The target is the sensor of ECF-type sigma factor from Flavobacteriaceae.

Target sequence: MNKKTHILILFLALIISTSLFSQKRGDRKKIKALKVSYITEKLNLTAKEAADFWPIYNRFEKERYNLYHGKRSALKKRISVIGGLDKLTEKQAKVFAKEMLAAEKAEYEAHVKFQYDLSKIISYKKIVKLDAVERDFNRRLFRRYKNQKVRKLKKENR

Starting minibinder sequence: MIDFDDADDESLDRLAEFLEENRDGPDTETLLDHAIVLADYVIANGDDDEATDELQRGFAWFLLNGDDDNTYFYYFLQDFIRRLRR

Predicted structure:
């Protein structure tokens, strides 16, 4: 009964606390734990649902991160090394076009599998809600970092 | 004093020039500060909720998944700025 309020208080305490983002790598584990708590609460996952949900979610997030940030950033770096889009040969452009389509396909297929796996353990209402809950967490995390940075700069400029 | 209310096209151009001049990638704190300026620009210059969501998602992913290697976040921001300038 106080779990929801307790989790919100912990999240708000993180927002108010000192510059967590400038600390050691251990702080990323704390931010991850806050994300887990936030999503679990906002989707109203039962204990059984959460136990089944988080391995599926974590596998998908690792795959999505590798596909989106790994492959897309590597492709952009390769184009930059060549000297930009205007410097591509037709052969290079054909290869990159195929790689771009392959990356989009892999991302789509990973998302399809993720939704299928989730549909076996939680309602579609919760699946649809997940995207909005994730965006809300990302917004709150971003706002916290900005607010802490602004407060730090004001203290330094007294 | 950083003034986050003054996010304009000149600020975006300065950000783009900084990243181009620092090809070895700035440190993590500098990249995160640049993401703040970029977010203020996006908010100040339009109703592109998708761009705002993309930036905030990339920011969160970097905080949660980026080790000391900031290469992916550097190219993410550079690409994002280039799309905004054109």
């Amino acid at each position: 009964m106080n779990k929801k309020t307790h989790i919100l208080i912990l999240f708000l305490a993180l927002i108010i606390s000192t510059s967590l983002f400038s600390q050691k790598r251990g702080d990323r584990k704390k931010i991850k734990a806050l994300k887990v708590s936030y999503i679990t609460e906002k989707l109203n996952l039962t204990a059984k649902e959460a136990a089944d949900f988080w391995p599926i979610y974590n596998r998908f997030e690792k795959e999505r991160y590798n596909l989106y940030h790994g492959k897309r950033s590597a492709l952009k770096k390769r184009i930059s090394v060549i000297g930009g889009l205007d410097k591509l040969t037709e052969k290079q452009a054909k290869v990159f076009a195929k790689e771009m389509l392959a990356a989009e396909k892999a991302e789509y297929e990973a998302h399809v599998k993720f939704q299928y796996d989730l549909s076996k353990i939680i309602s579609y209402k919760k699946i649809v809600k997940l995207d909005a809950v994730e965006r809300d967490f990302n917004r709150r995390l971003f706002r916290r970092y900005k607010n802490q940075k602004v407060r730090k700069l004001k203290k330094e400029n007294r | 004093m950083i003034d986050f209310d003054d996010a304009d096209d000149e600020s975006l151009d300065r950000l783009a020039e900084f990243l181009e001049e620092n090809r070895d990638g700035p440190d993590t704190e500098t990249l995160l500060d640049h993401a703040i300026v970029l977010a203020d620009y996006v908010i100040a210059n339009g109703d592109d909720d998708e761009a705002t969501d993309e930036l905030q998602r990339g920011f969160a992913w970097f905080l949660l998944n980026g080790d000391d290697d900031n290469t992916y976040f550097y190219y993410f921001l550079q690409d994002f700025i280039r799309r905004l300038r054109r």

All structures and effects on binding here are computed estimates, untested by experiment.

The first design carries Arg23Lys, Ala39Trp and Trp61Arg. In the starting binder, loop residue Arg23 has no steady contact, Ala39 on helix 2 touches target Phe142, and Trp61 on helix 3 hydrogen-bonds to target Glu61 while lying against Arg64, Tyr65, Tyr68 and His69. The thing to know about this trio is that it strengthens the predicted interaction, making this design the incumbent. Trp39 reaches target Lys146 as well as Phe142, whereas Arg61 gives up the old contacts and sits near the like-charged target Arg64. The added packing at 39 may outweigh that loss, though no mutation is isolated.

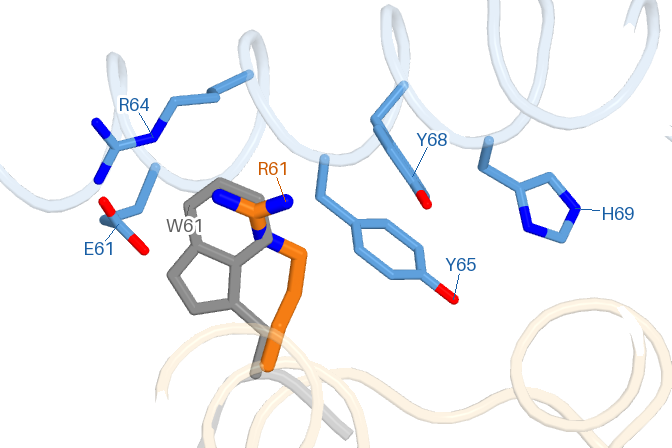
Trp61Arg, with the old side chain gray, the new one orange, and target Glu61, Arg64, Tyr65, Tyr68 and His69 blue. Only one of the repeated predictions is pictured each time, with dashes for its possible hydrogen bonds; the discussion ignores those that don't recur across predictions.

Phe4Trp, Glu29Thr and Phe59Tyr come next. Phe4 has no steady contact, Glu29 forms a salt bridge with target Lys149, and Phe59 nestles against target Leu141, Phe142 and Tyr145. There is reason to expect that these mutations make binding much weaker. No reliable pose emerges; a lost charge pair or a hydroxyl in a hydrophobic patch could be responsible.

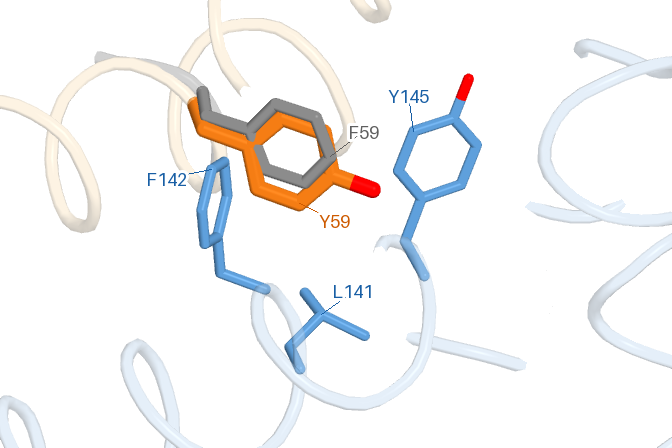
Phe59Tyr beside target Leu141, Phe142 and Tyr145.

Another design combines Ala44Glu, Leu64Glu and Asn70Leu. Ala44 lacks a steady partner, Leu64 rests on target Ile31, Lys32 and Lys35, and Asn70 grazes target Lys24. Predicted affinity after these mutations: greatly reduced. Glu64 pairs with target Lys35 but loses Lys32 and approaches the acidic target Glu61. The salt bridge probably cannot repay the repulsion and lost packing.

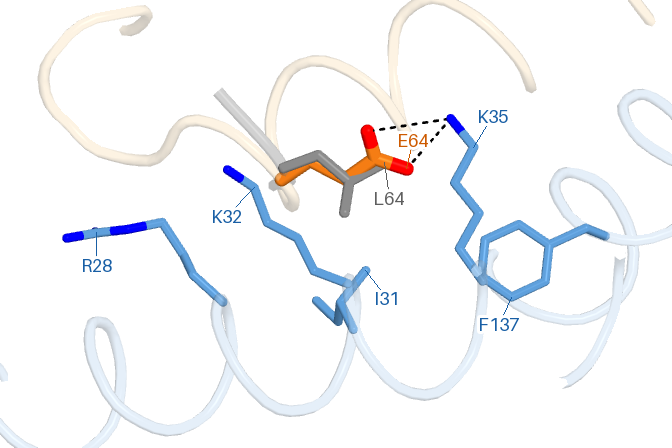
Leu64Glu among target Ile31, Lys32 and Lys35.

Ala60Lys and Leu63Met alter helix 3, where Ala60 meets target Asn138 and Leu63 meets target Ile31 and Leu141. Binding afterward, as a prediction: sharply reduced. The binder cannot be placed reliably, perhaps because lysine is too long for alanine's space.

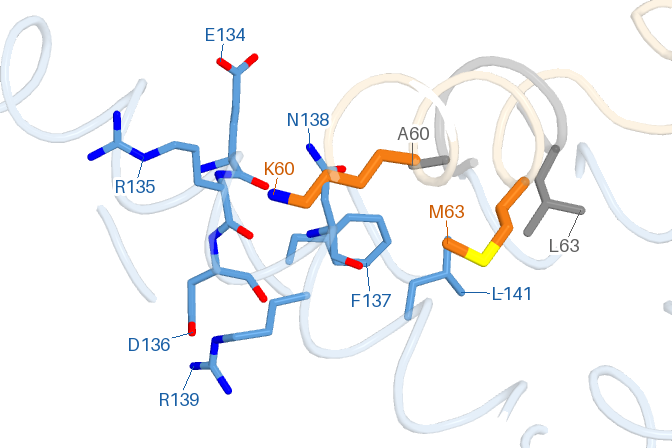
Leu63Met and Ala60Lys, overlaid on the earlier pose, near target Phe137, Asn138 and Leu141.

Leu32Arg, Leu63Tyr and Asp79Gln replace residues that respectively touch target Tyr145, cover target Ile31 and Leu141, and pair with target Lys76. The main point is that they greatly weaken the modeled interaction. With no trustworthy pose, polar groups at two hydrophobic contacts and a missing salt bridge are only suspects.

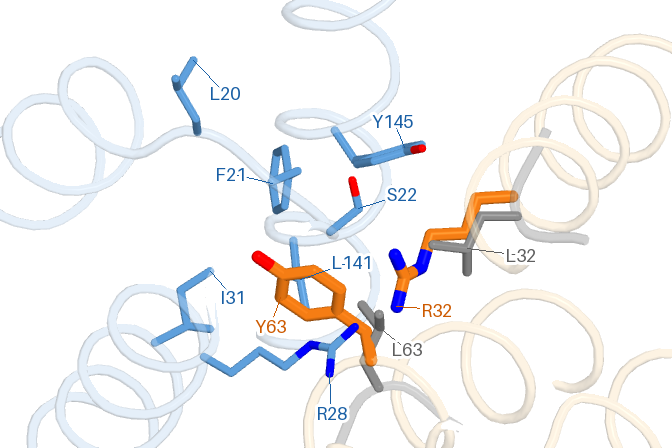
Leu63Tyr and Leu32Arg with target Ile31, Leu141 and Tyr145.

The next design makes Asp40Ala, Gln56Arg, Leu63Val and Asn70Leu. On the target, Asp40 pairs with Lys146, Gln56 lies against Asn138, Arg139 and Phe142, Leu63 covers Ile31 and Leu141, and Asn70 brushes Lys24. Binding can be expected to become much weaker, and the pose is uncertain. Removing an acid and adding an arginine plausibly suits this basic surface poorly.

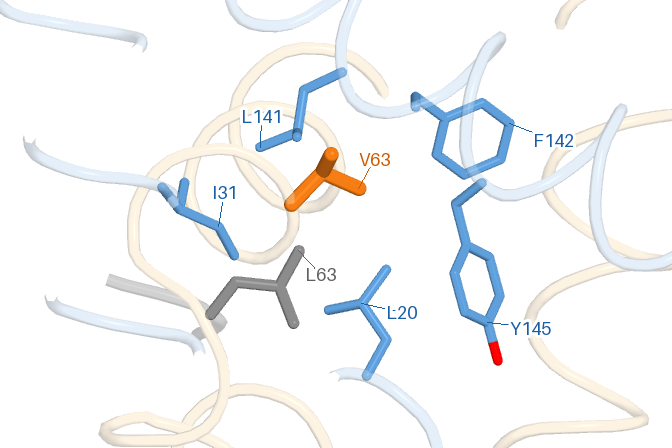
Leu63Val, overlaid on the earlier pose, near target Ile31 and Leu141.

Glu29Lys and Tyr72Ser change the partner of target Lys149 and a helix 4 ring resting on target His69 and Ser73. Computed affinity after the pair: reduced. Ser72 hydrogen-bonds to target His69, while Lys29 faces target Lys149 with a like charge. Both repulsion and the missing ring may contribute.

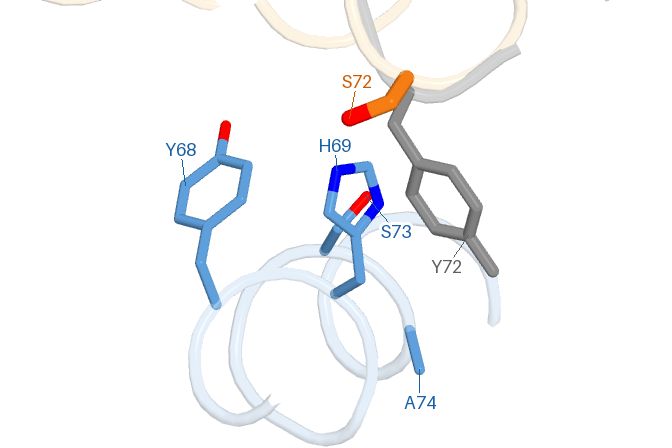
Tyr72Ser beside target Tyr68, His69 and Ser73.

Leu32Phe, Phe62Ser, Leu63Val and Asn70Pro arrive together. Leu32 touches target Tyr145, Phe62 has no steady contact, Leu63 meets target Ile31 and Leu141, and Asn70 skims target Lys24. Binding after these four, as modeled: improved, and all pass into the incumbent. Phe32 keeps target Tyr145, Val63 keeps only target Ile31, Ser62 grazes target Gln23, and Pro70 has no steady partner. Elsewhere, binder Asp67 gains a salt bridge to target Arg28 and binder Ala35 meets target Phe142, although backbone hydrogen bonds to target Arg28 and Tyr65 disappear. Aromatic packing and the new charge pair may explain the gain. Val63 is evidently tolerated in this company.

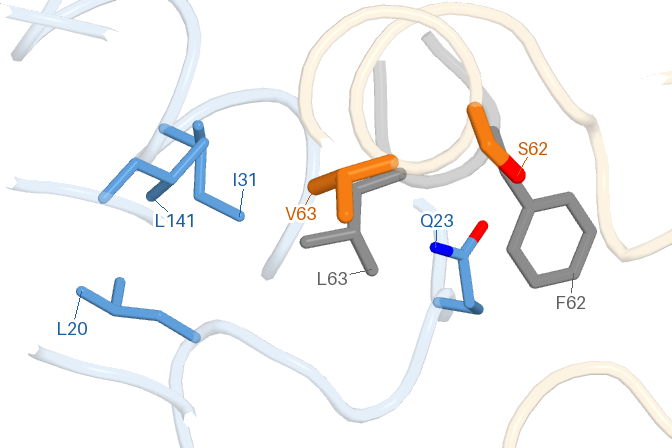
Leu63Val and Phe62Ser with target Gln23, Ile31 and Leu141.

Gln56Phe accompanies three helix 4 mutations, Thr71Leu, Tyr75Gly and Asp79Phe. Gln56 sits by target Asn138, Arg139 and Phe142, Thr71 by target His69, and Tyr75 by target Lys76 and Lys77, while Asp79 pairs with that Lys76. What matters here is that the predicted interaction weakens severely. No dependable pose results, and too many contacts change to single out a cause.

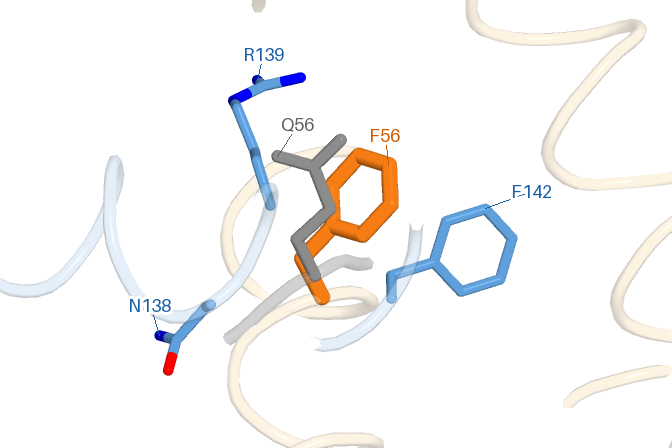
Gln56Phe against target Asn138, Arg139 and Phe142.

Asp53Gln, Val63Phe and Asp79Tyr replace the acids paired with target Arg135 and Lys76 and the valine on target Ile31. There is reason to expect far weaker binding. The binder's placement is unresolved, but lost salt bridges and crowding at 63 are both plausible costs.

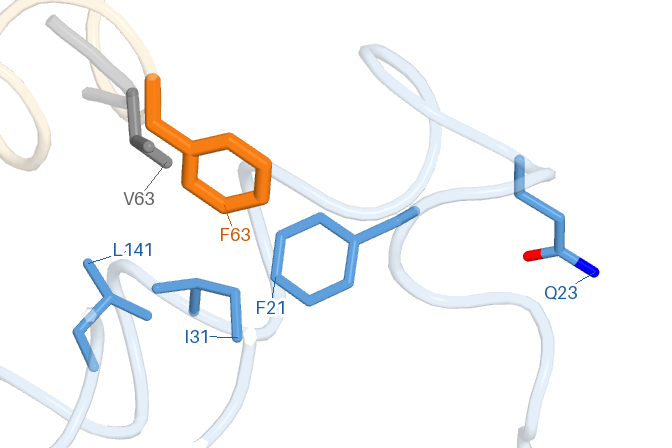
Val63Phe near target Ile31 and Leu141.

Asp33Val, Ile36Asp, Asn65Trp and Phe76Val follow. Asp33 hydrogen-bonds to target Tyr145 and pairs with Lys149, and Ile36 lies across both and target Lys146. Asn65 touches target Tyr65, and Phe76 brushes target Tyr68. Predicted affinity after this set: much reduced. Trp65 spreads over target Asn58, Glu61, Lys62 and Tyr65, Val76 engages target Tyr68, and Asp36 pairs with target Lys146. Yet positions 33 and 36 largely release target Tyr145 and Lys149, which likely outweighs those gains.

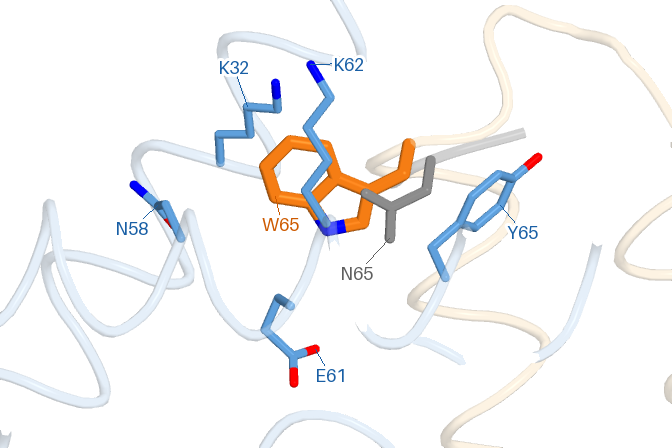
Asn65Trp with target Asn58, Glu61, Lys62 and Tyr65.

Another design joins Asp33Leu, Gln56Met, Arg61Tyr and Phe76Leu. Asp33 holds target Tyr145 and Lys149, Gln56 meets target Asn138, Arg139 and Phe142, Arg61 leans on target Arg64, and Phe76 skims target Tyr68. Binding afterward, by prediction: greatly reduced. Tyr61 hydrogen-bonds to target Arg64 and Met56 keeps the same neighbors, but Leu33 merely touches target Lys149. The pose shifts, and binder Asp67 loses target Arg28. Lost salt bridges may cost more than relief of the repulsion at 61 returns.

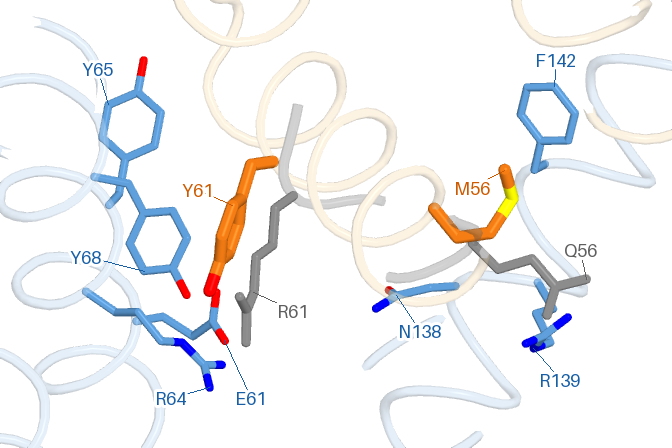
Gln56Met and Arg61Tyr with target Arg64, Tyr65, Asn138, Arg139 and Phe142.

Gly25Asp, in a loop, and Gln78Asp, on helix 4, change residues with no steady target contact. The thing to know is that they strengthen the predicted interaction, so both join the incumbent. Asp78 only just reaches target Lys76, Asp25 has no steady partner, and binder Ala35 eases off target Phe142. These contacts do not explain the gain; longer-range attraction to the basic target might.

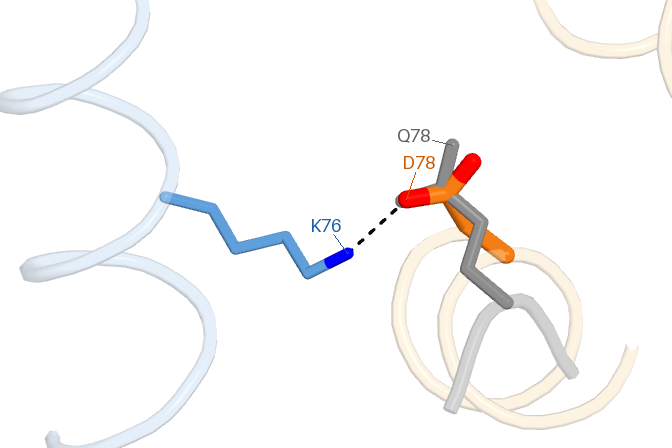
Gln78Asp near target Lys76.

Arg57Tyr and Ala60Leu both concern target Asn138, which Arg57 grazes and Ala60 sits against. Binding is expected to become much weaker. No convincing pose forms, and as with Ala60Lys, bulk at 60 is a possible cause.

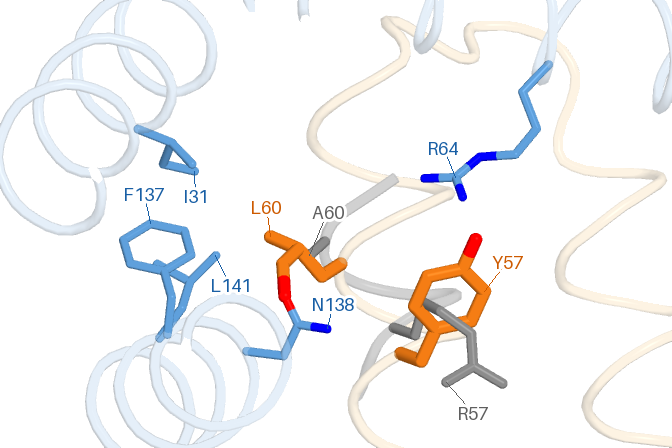
Ala60Leu and Arg57Tyr near target Arg64, Phe137 and Asn138.

Gln56Leu, Phe59Tyr, Ala60Leu and Arg82Lys are tried together. The first three positions cover the target helix from Asn138 to Tyr145, while Arg82 has no steady contact. Modeled affinity after these mutations: sharply reduced. The pose is again unreliable. Phe59Tyr and Ala60Leu each recur from such designs, suggesting a closely fitted face.

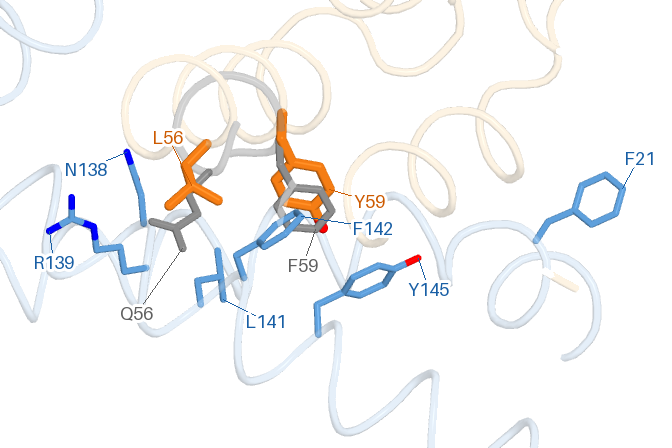
Gln56Leu and Phe59Tyr with target Asn138, Arg139, Leu141, Phe142 and Tyr145.

Glu29Lys, Gly66Phe and Thr71Pro replace the partner of target Lys149, a loop glycine brushing target Tyr65, and a threonine on target His69. Binding afterward, as computed: much reduced. Without a credible pose, charge reversal and backbone strain remain guesses.

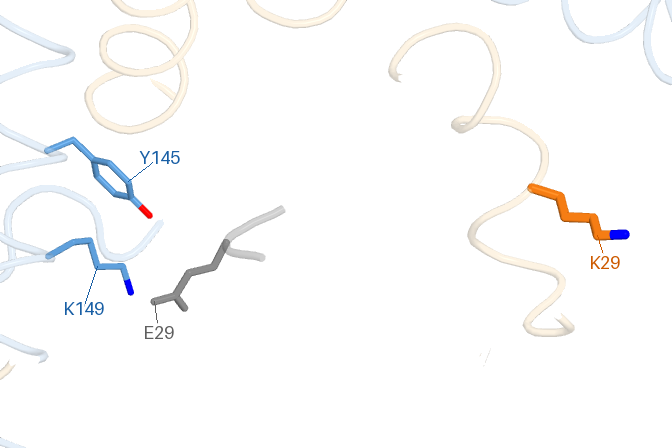
Glu29Lys, overlaid on the earlier pose, beside target Tyr145 and Lys149.

Ala35Ser, Ala60Gly, Asp67Leu and Thr71Arg affect, respectively, a faint contact with target Phe142, packing against target Asn138, the salt bridge to target Arg28 and contact with target His69. The point to retain is that they greatly weaken the predicted interaction. The pose is indeterminate; glycine may loosen helix 3, and leucine cannot keep the charge pair.

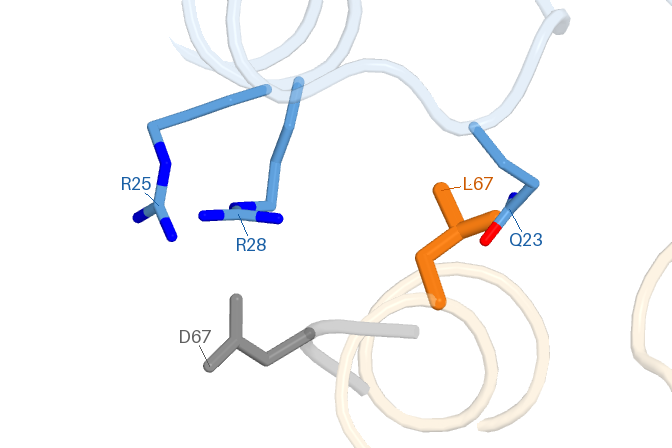
Asp67Leu, overlaid on the earlier pose, near target Gln23, Arg25 and Arg28.

The best design is the incumbent carrying Arg23Lys, Gly25Asp, Leu32Phe, Ala39Trp, Trp61Arg, Phe62Ser, Leu63Val, Asn70Pro and Gln78Asp. Its interface is modeled with confidence, and its predicted binding is far better than the starting design's.

Final sequence: MIDFDDADDESLDRLAEFLEENKDDPDTETLFDHAIVLWDYVIANGDDDEATDELQRGFARSVLNGDDDPTYFYYFLDDFIRRLRR

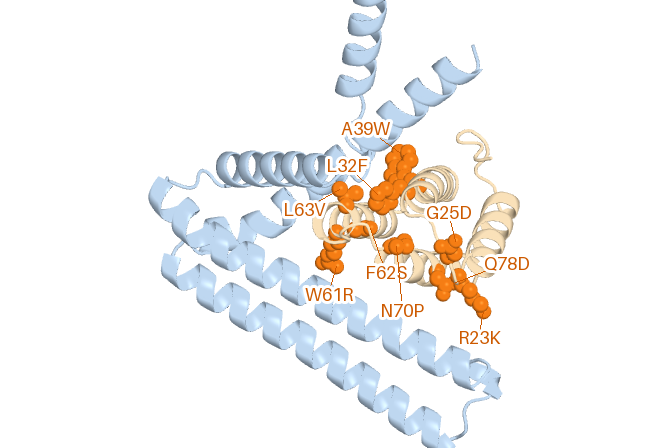
The final complex, with the target pale blue, the binder pale orange, and side chains that differ from the start as orange spheres.

The predictions favor a hydrophobic center surrounded by acids, though every design changes several residues, so each preference is an inference. On binder helix 2, they favor aromatics at 32 and 39 and isoleucine at 36, covering target Phe142, Tyr145 and Lys146. On helix 3, they favor Gln56, Phe59 and a small Ala60 against the target stretch from Asn138 to Tyr145, with aliphatic Val63 and Leu64 on target Ile31. On helix 4, they favor keeping Thr71, Tyr72 and Tyr75 along the target stretch from Tyr65 to Lys76.

The favored binder acids are Glu29 and Asp33 for target Lys149, Asp40 for target Lys146, Asp53 for target Arg135, Asp67 for target Arg28 and Asp79 for target Lys76, perhaps helped by extra negative charge nearby. The predictions disfavor designs that remove these acids, put charges at binder positions 32, 36 or 64, replace Gln56, Phe59 or Ala60, or place an aromatic ring at 63.